Target, a cyclic nucleotide-binding domain-containing protein: MNNFWEKVTMYHPLSAESRQAWGNIITSRTYKRHETLVAEGQVPRLVAYVVKGLFSQYYTAPNGDVVIKRFFPETFFTASMSAMLTQSPSQFTIRALENTTVLEYHFDEFKKLTMLCPDMAALYIRYLEIHWVVEKEPQEISLRYDTAKSRYTAFLEQFPALEHRLKQHEVASYLGITPTQLSRIRAEL

Starting minibinder, 63 residues: MTEHEKAREELRELYQELKEKIESGKEGDYLSEEDWDRLIKVAIDFIKSGGKDPDELDEFFAF

Backbone model:
């Protein structure tokens, strides 16, 4: 719970009343390895902060290949946000790759807190501003010219202790390359 | 100015408007349902203007 509050209050301080209100909508849950948080086609409702464990977000391509879009290790907030925000079926599955313990809450209840509590509202707007305007502009420019090697390097930097928790084909899927290509890239570093 | 740059500026303007609304305390409804709908629409327009699929929205709204 302390890591949760440390992470969210980096964006804006919260009063004791707002922390209590948010804490009141949070429940702790454990997902078994392979259990889904969101199945493709479901309308999602939950946001889950990872206390311990690992989720992946993926879809299955028409040829049966699993295409991994994101990993959610410890300290990450896990959700199928586009589906949740638009109240539509999720285009992705989110599944536990390990036994995973979370602090989870209903997104609709969180939205109510942002309506009622000015510090909660300020927190979320500051988060969006930082991650959409401040951080995303440089990333968009660099994505035009990235290579598989640069994506692998960025993966190692973003997730310094994650690679050994994953199978080679999972890392390769996330990078959009084959396991053979990944082996070649690793040999060059 | 490109469509993507225009959409980014629209996001910046919306963030400033909402920050001012929240700081003023006048409304009592700090991020209303209408505010959320506006954020979602402007975000989708921004993603599409960058040549990306709206499912990329997940990367923008999650902590």
């Amino acid at each position: 719970m302390n890591n949760f509050w440390e992470k969210v209050t980096m964006y804006h301080p919260l009063s004791a009343e707002s922390r209590q209100a948010w804490g009141n909508i949070i429940t702790s849950r454990t997902y078994k390895r392979h259990e889904t948080l969101v199945a493709e086609g479901q309308v999602p409702r939950l946001v889950a902060y990872v206390v311990k464990g690992l989720f992946s977000q993926y879809y299955t391509a028409p040829n049966g290949d699993v295409v991994i879009k994101r990993f959610f290790p410890e300290t990450f907030f896990t959700a199928s946000m586009s589906a949740m925000l638009t109240q539509s079926p999720s285009q992705f599955t989110i599944r536990a790759l390990e036994n995973t313990t979370v602090l989870e809450y209903h997104f609709d209840e969180f939205k109510k807190l942002t309506m009622l509590c000015p510090d909660m509202a300020a927190l979320y707007i500051r988060y969006l501003e930082i991650h959409w305007v401040v951080e995303k502009e440089p990333q968009e420019i660099s994505l035009r010219y990235d290579t598989a090697k640069s994506r692998y390097t960025a993966f190692l930097e973003q997730f310094p202790a994650l690679e050994h928790r994953l199978k080679q084909h999972e890392v390769a899927s996330y990078l959009g390359i084959t396991p053979t290509q990944l082996s070649r890239i690793r040999a060059e570093l | 100015m490109t469509e993507h740059e225009k959409a980014r500026e629209e996001l910046r303007e919306l963030y400033q408007e909402l920050k001012e609304k929240i700081e003023s305390g006048k409304e009592g409804d700090y991020l209303s349902e209408e505010d959320w709908d506006r954020l979602i629409k402007v975000a989708i327009d921004f993603i599409k203007s960058g040549g990306k699929d709206p499912d990329e929205l997940d990367e923008f709204f999650a902590f």

The site was mostly helical, with a hydrophobic surface formed by target L85, Y124, I125, L128 and W132. The binder's first helix met acidic target E129, E137 and E140, its second lay on that surface, and its third reached polar target Q57, R70 and S82. Every structure and outcome here was computed, and nothing was measured.

## Trial 1: D29F and Y30F

With D29F and Y30F in the binder's first loop, computed binding went down sharply, so the start remained the reference, the design to beat. Y30 had lain against target M115, L116 and P118 and made a backbone hydrogen bond to M115. F30 kept only the M115 packing, while F29 hardly reached the target. Losing a hydroxyl does not directly remove a backbone bond, so the loop probably shifted.

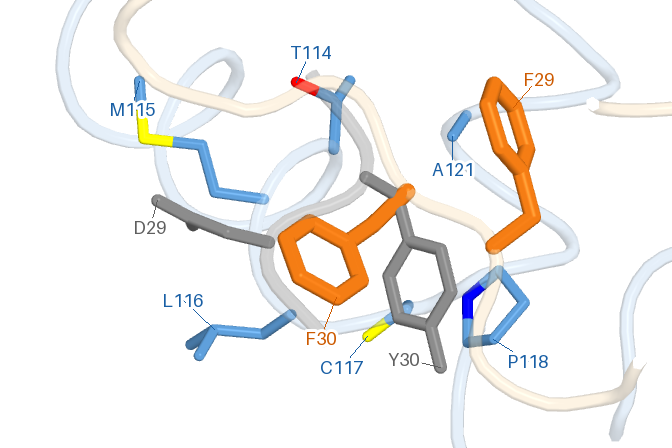
Binder D29F and Y30F near target M115 and P118, with old side chains gray, new ones orange and target residues blue. Throughout, dashed lines are the polar contacts of just the one model drawn; only those that persist from model to model count as bonds in the text.

## Trial 2: K19R and F61M

K19R and F61M were predicted to strengthen binding, and both entered the reference. In helix 1, R19 kept the salt bridge to target E129 but left I125. In the tail, M61 retained target L85, Y124 and L128 and gave up M81 and W132. Flexible methionine may fit this hydrophobic patch more easily than a rigid ring, but the contacts did not explain the gain, and neither mutation was tested alone.

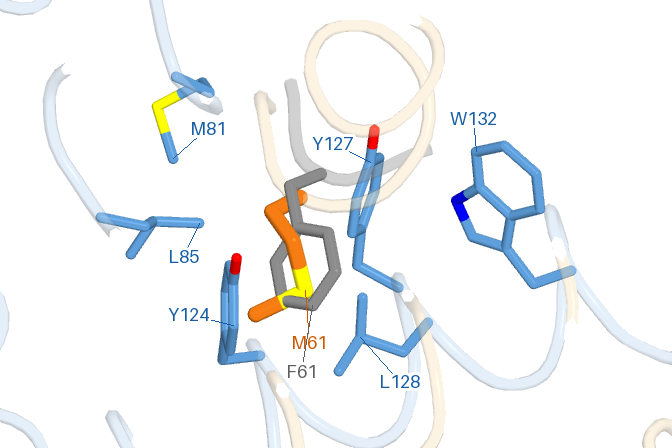
Binder F61M among target M81, L85, Y124, L128 and W132.

## Trial 3: D29G and F60L

The D29G and F60L variant was expected to be a much weaker binder and was dropped. L60, in helix 3, still met target W132 as F60 had. Position 29 stayed marginal, but neighbouring Y30 lost its backbone bond to target M115. Glycine may have loosened the loop, or leucine may have been a poor substitute for the ring.

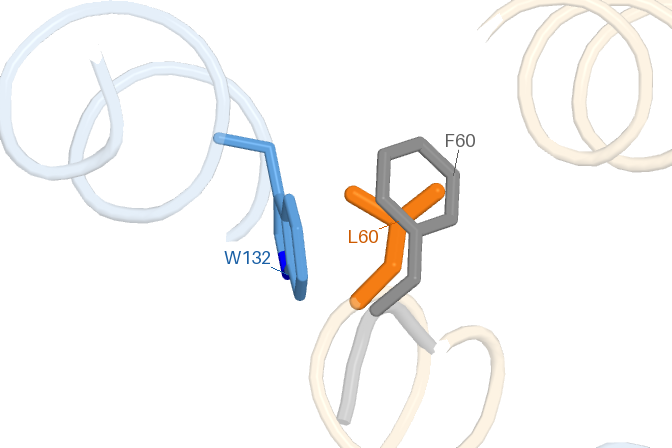
Binder F60L beside target W132.

## Trial 4: D29G and P54V

Pairing D29G with P54V sent computed binding down, and the reference stood. Position 54, in helix 3, only grazed target S82 with either side chain. The backbone bond from binder Y30 to target M115 disappeared again, supporting the idea that D29 helped shape the loop despite making little contact itself.

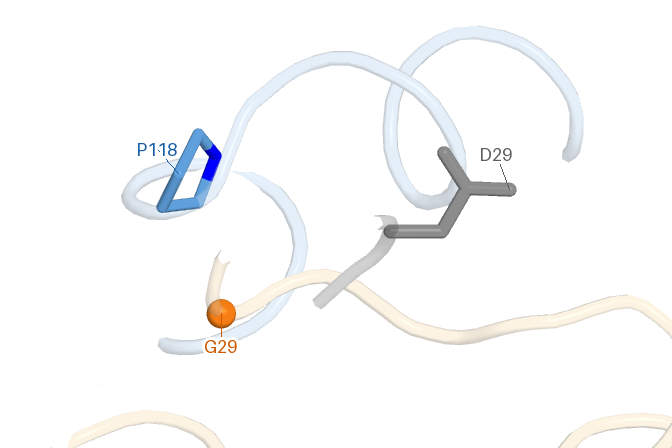
Binder D29G near target P118, with the old binder overlaid on the new pose.

## Trial 5: L11F and Y15L

L11F and Y15L, both in helix 1, left computed binding about level and were not kept. F11 touched target W132 as L11 had. L15 held target L128 and E129 and traded V133 for I125. This face seemed to tolerate some reshuffling of hydrophobic bulk, although opposing effects could have cancelled.

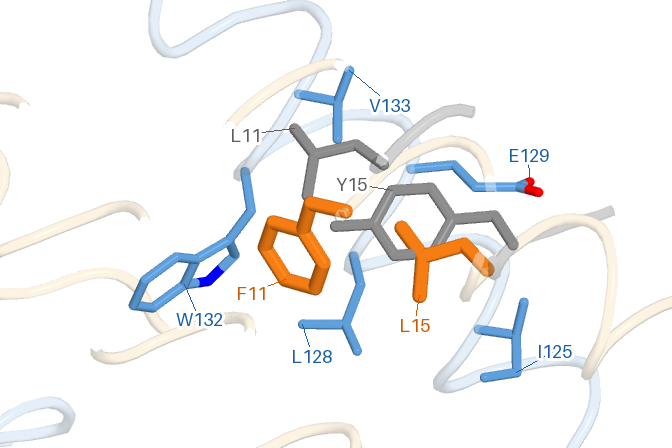
Binder L11F and Y15L facing target I125, L128, E129, W132 and V133.

## Trial 6: Y15F and D58S

Y15F with D58S was predicted to weaken binding, so the reference was unchanged. F15 kept the tyrosine's partners and added target W132. In helix 3, D58 had hydrogen-bonded to target Q57 and S82 and to the backbone of M81 and S82. S58 exchanged that network for a hydrogen bond to target R70 and contact with M81. This was the likelier cost, since a short hydroxyl cannot accept hydrogen bonds as extensively as a carboxylate.

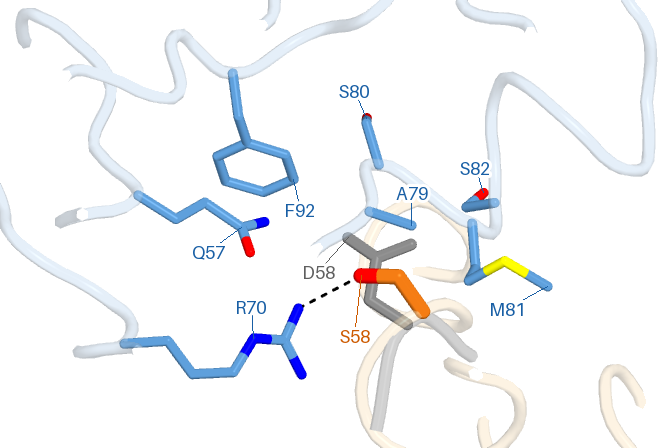
Binder D58S near target Q57, R70, M81 and S82.

## Trial 7: P54V and F63P

Computed binding went up with P54V and F63P, which joined K19R and F61M in the reference. At the binder's end, P63 lost the phenylalanine's reach to target V8, Y11, W22 and F77, but kept F110, L123, Y124 and Y127, and its backbone gained a hydrogen bond to Y105. V54 remained peripheral, while adjacent D55 gained salt bridges to target K69 and R70 and a backbone bond to R70. Helix 3 and the tail may have settled more favorably, though the credit could not be divided.

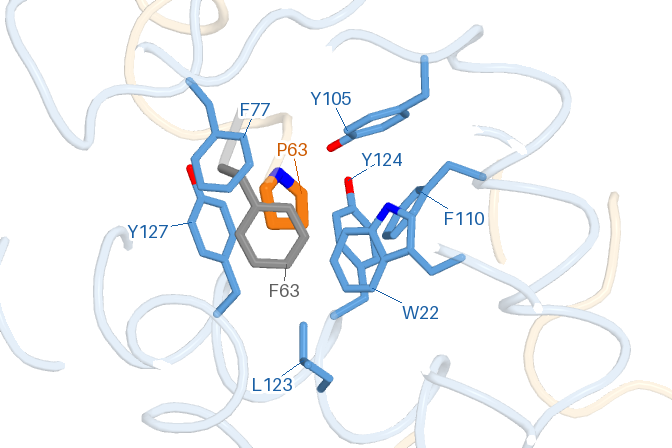
Binder F63P among target W22, F77, Y105, F110 and Y127.

## Trial 8: E59F and F60L

E59F and F60L gave what was expected to be a weaker binder, and neither was retained. E59 had hardly engaged the target, whereas F59 rested on target R70 and bonded through its backbone to Y127. L60 kept target W132 but lost H131. The new contacts apparently did not make up for removing the acid at 59, the ring at 60, or both.

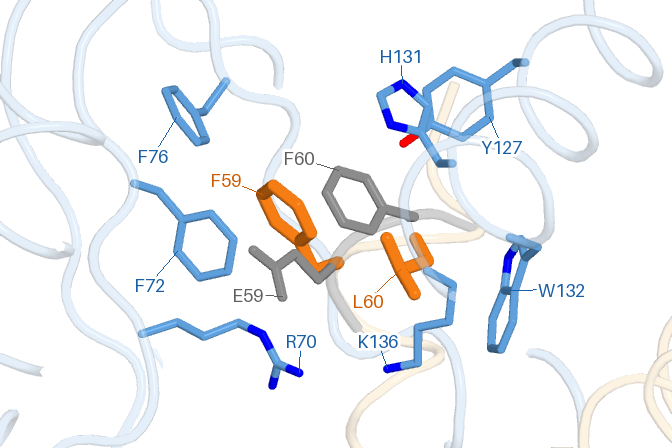
Binder E59F and F60L near target R70, Y127, H131 and W132.

## Trial 9: L39F and F46V

In helix 2, L39F and F46V drove computed binding far down and were discarded. L39 had spanned target I125 and L128, but F39 met only L128. Shortening F46 to valine preserved contact with target W132 and lost K136, and binder F60 lost its backbone bond to W132. All these binder side chains were hydrophobic, so shape probably mattered.

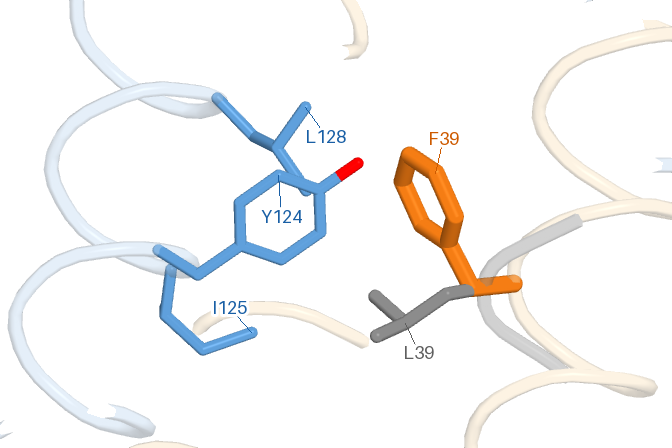
Binder L39F beside target Y124, I125 and L128.

## Trial 10: L11F and E59F

Together, L11F and E59F were predicted to weaken binding greatly, leaving the reference in place. Both positions went from glancing contact to packing, F11 against target L128 and W132, and F59 against R70 and K136. However, binder L39 lost target I125, F46 lost K136, and D55 lost its R70 salt bridge. The added rings may have displaced more useful interactions.

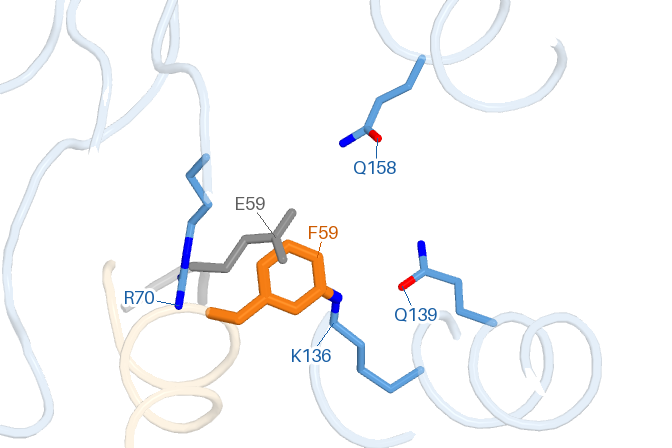
Binder E59F near target R70 and K136.

## Trial 11: H4K and D55S

Computed binding went down with H4K and D55S, and the pair was set aside. K4, early in helix 1, still touched target E140 but lacked the histidine's hydrogen bond. S55 stayed against target F92 while losing the salt bridges to K69 and R70. A neutral serine probably suited that basic patch less well, though either mutation could have contributed.

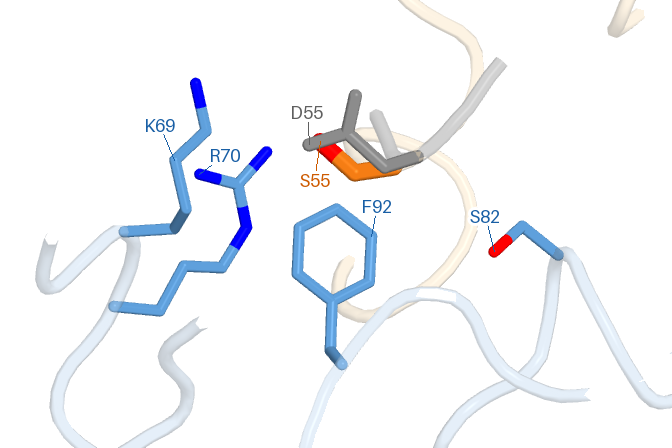
Binder D55S near target K69, R70 and F92.

## Trial 12: E33Q and F60I

A far weaker binder was expected from E33Q and F60I, so the reference held. In helix 2, E33 had formed a salt bridge with target K111 and leaned on M115, and neutral Q33 only brushed them. I60 had no stable target contact, where F60 had engaged H131 and W132. Isoleucine branches close to the backbone and may have fitted this helix end poorly.

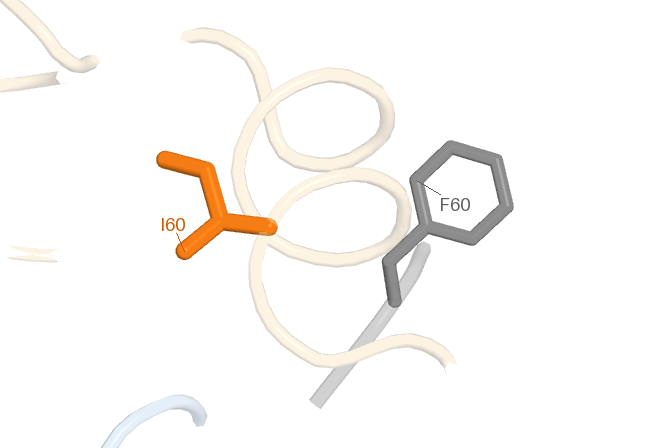
Binder F60I, with the old binder overlaid on the new pose and no target residue near enough to draw.

## Trial 13: D29E and D58L

D29E and D58L were predicted to weaken binding severely and were not carried forward. E29 remained at the fringe of target M115. L58 touched target S82 but made none of the aspartate's hydrogen bonds, and binder D55 lost its bridge to target K69. As with serine, the likely problem was leaving this polar pocket without a carboxylate.

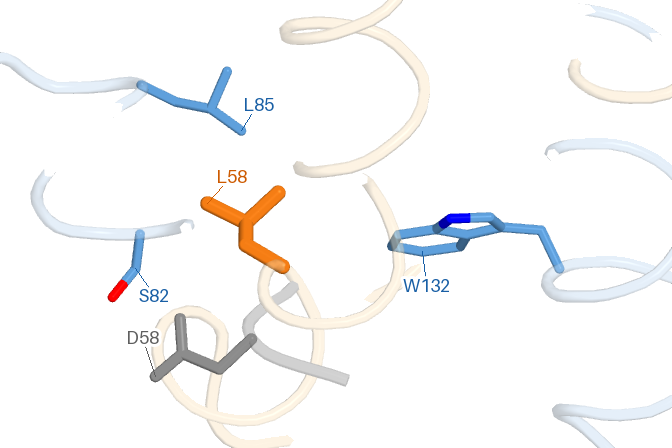
Binder D58L near target S82, L85 and W132, with the old binder overlaid on the new pose.

## Trial 14: D55S and E59F

Combining D55S and E59F brought computed binding down, and the reference stayed. F59 lay against target K69 and R70, but S55 could not form salt bridges with them, and binder E56 also lost its bridge to R70. Aromatic packing seemed a poor replacement for charge pairing here.

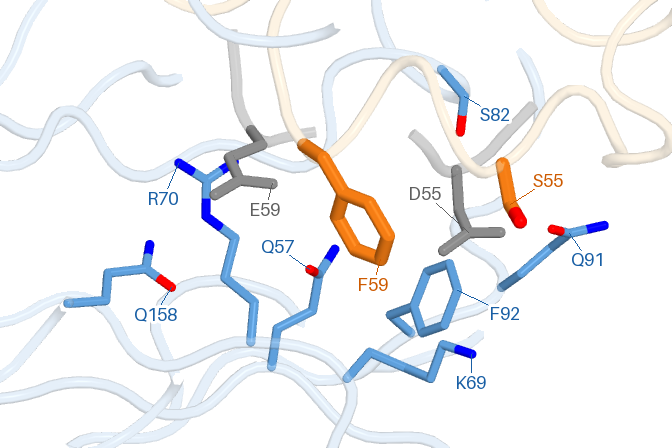
Binder D55S and E59F around target K69, R70 and F92.

## Trial 15: F60M and A62R

With F60M and A62R, computed binding went down steeply, and both were rejected. M60 still touched target W132 but lost the backbone bond to it and the contact with H131. In the tail, A62 had nestled against target V47 and M81, its backbone bonded to Y127. R62 merely skimmed target H131 and E135, suggesting that a long, charged side chain did not fit the alanine's niche.

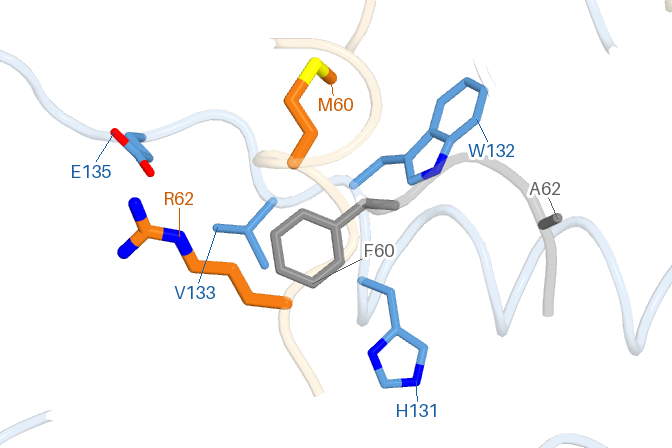
Binder F60M and A62R near target H131, W132 and E135, with the old binder overlaid on the new pose.

## The final design and what the target wants

The best design came from trial 7, carried K19R, P54V, F61M and F63P, and was expected to be a much stronger binder than the start: MTEHEKAREELRELYQELREKIESGKEGDYLSEEDWDRLIKVAIDFIKSGGKDVDELDEFMAP

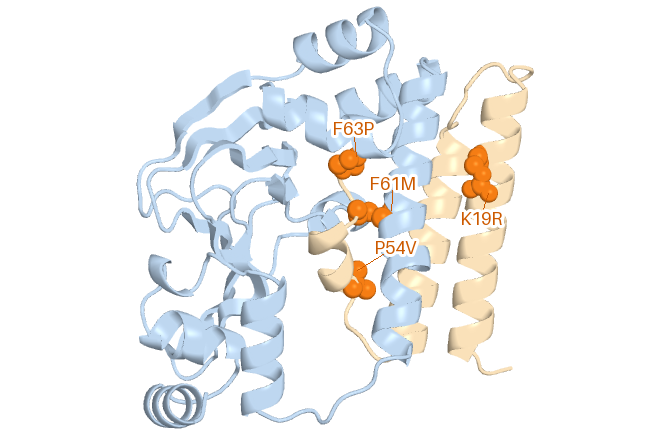
The final complex, with the target pale blue, the binder pale orange and the mutated side chains as orange spheres.

Since mutations came in pairs, preferences at single positions are inferences. The predictions favored a closely fitted hydrophobic face, including binder L39 against target I125 and L128, and aromatic F46 and F60 around target W132. Binder L31 and W36 also made broad contact but were never varied. The favored tail was compact and nonpolar, with M61, A62 and P63.

Around that core, the predictions favored complementary polar groups: binder D58 in the pocket at target Q57, M81 and S82, D55 beside target K69 and R70, E33 beside target K111, and basic helix 1 residues facing the target's glutamates. They also favored keeping binder D29 and Y30, with the loop's backbone bond to target M115. They argued against neutralizing the binder's interface acids, replacing F60, or adding bulk at 39, 59 or 62, even where a larger side chain made new contacts.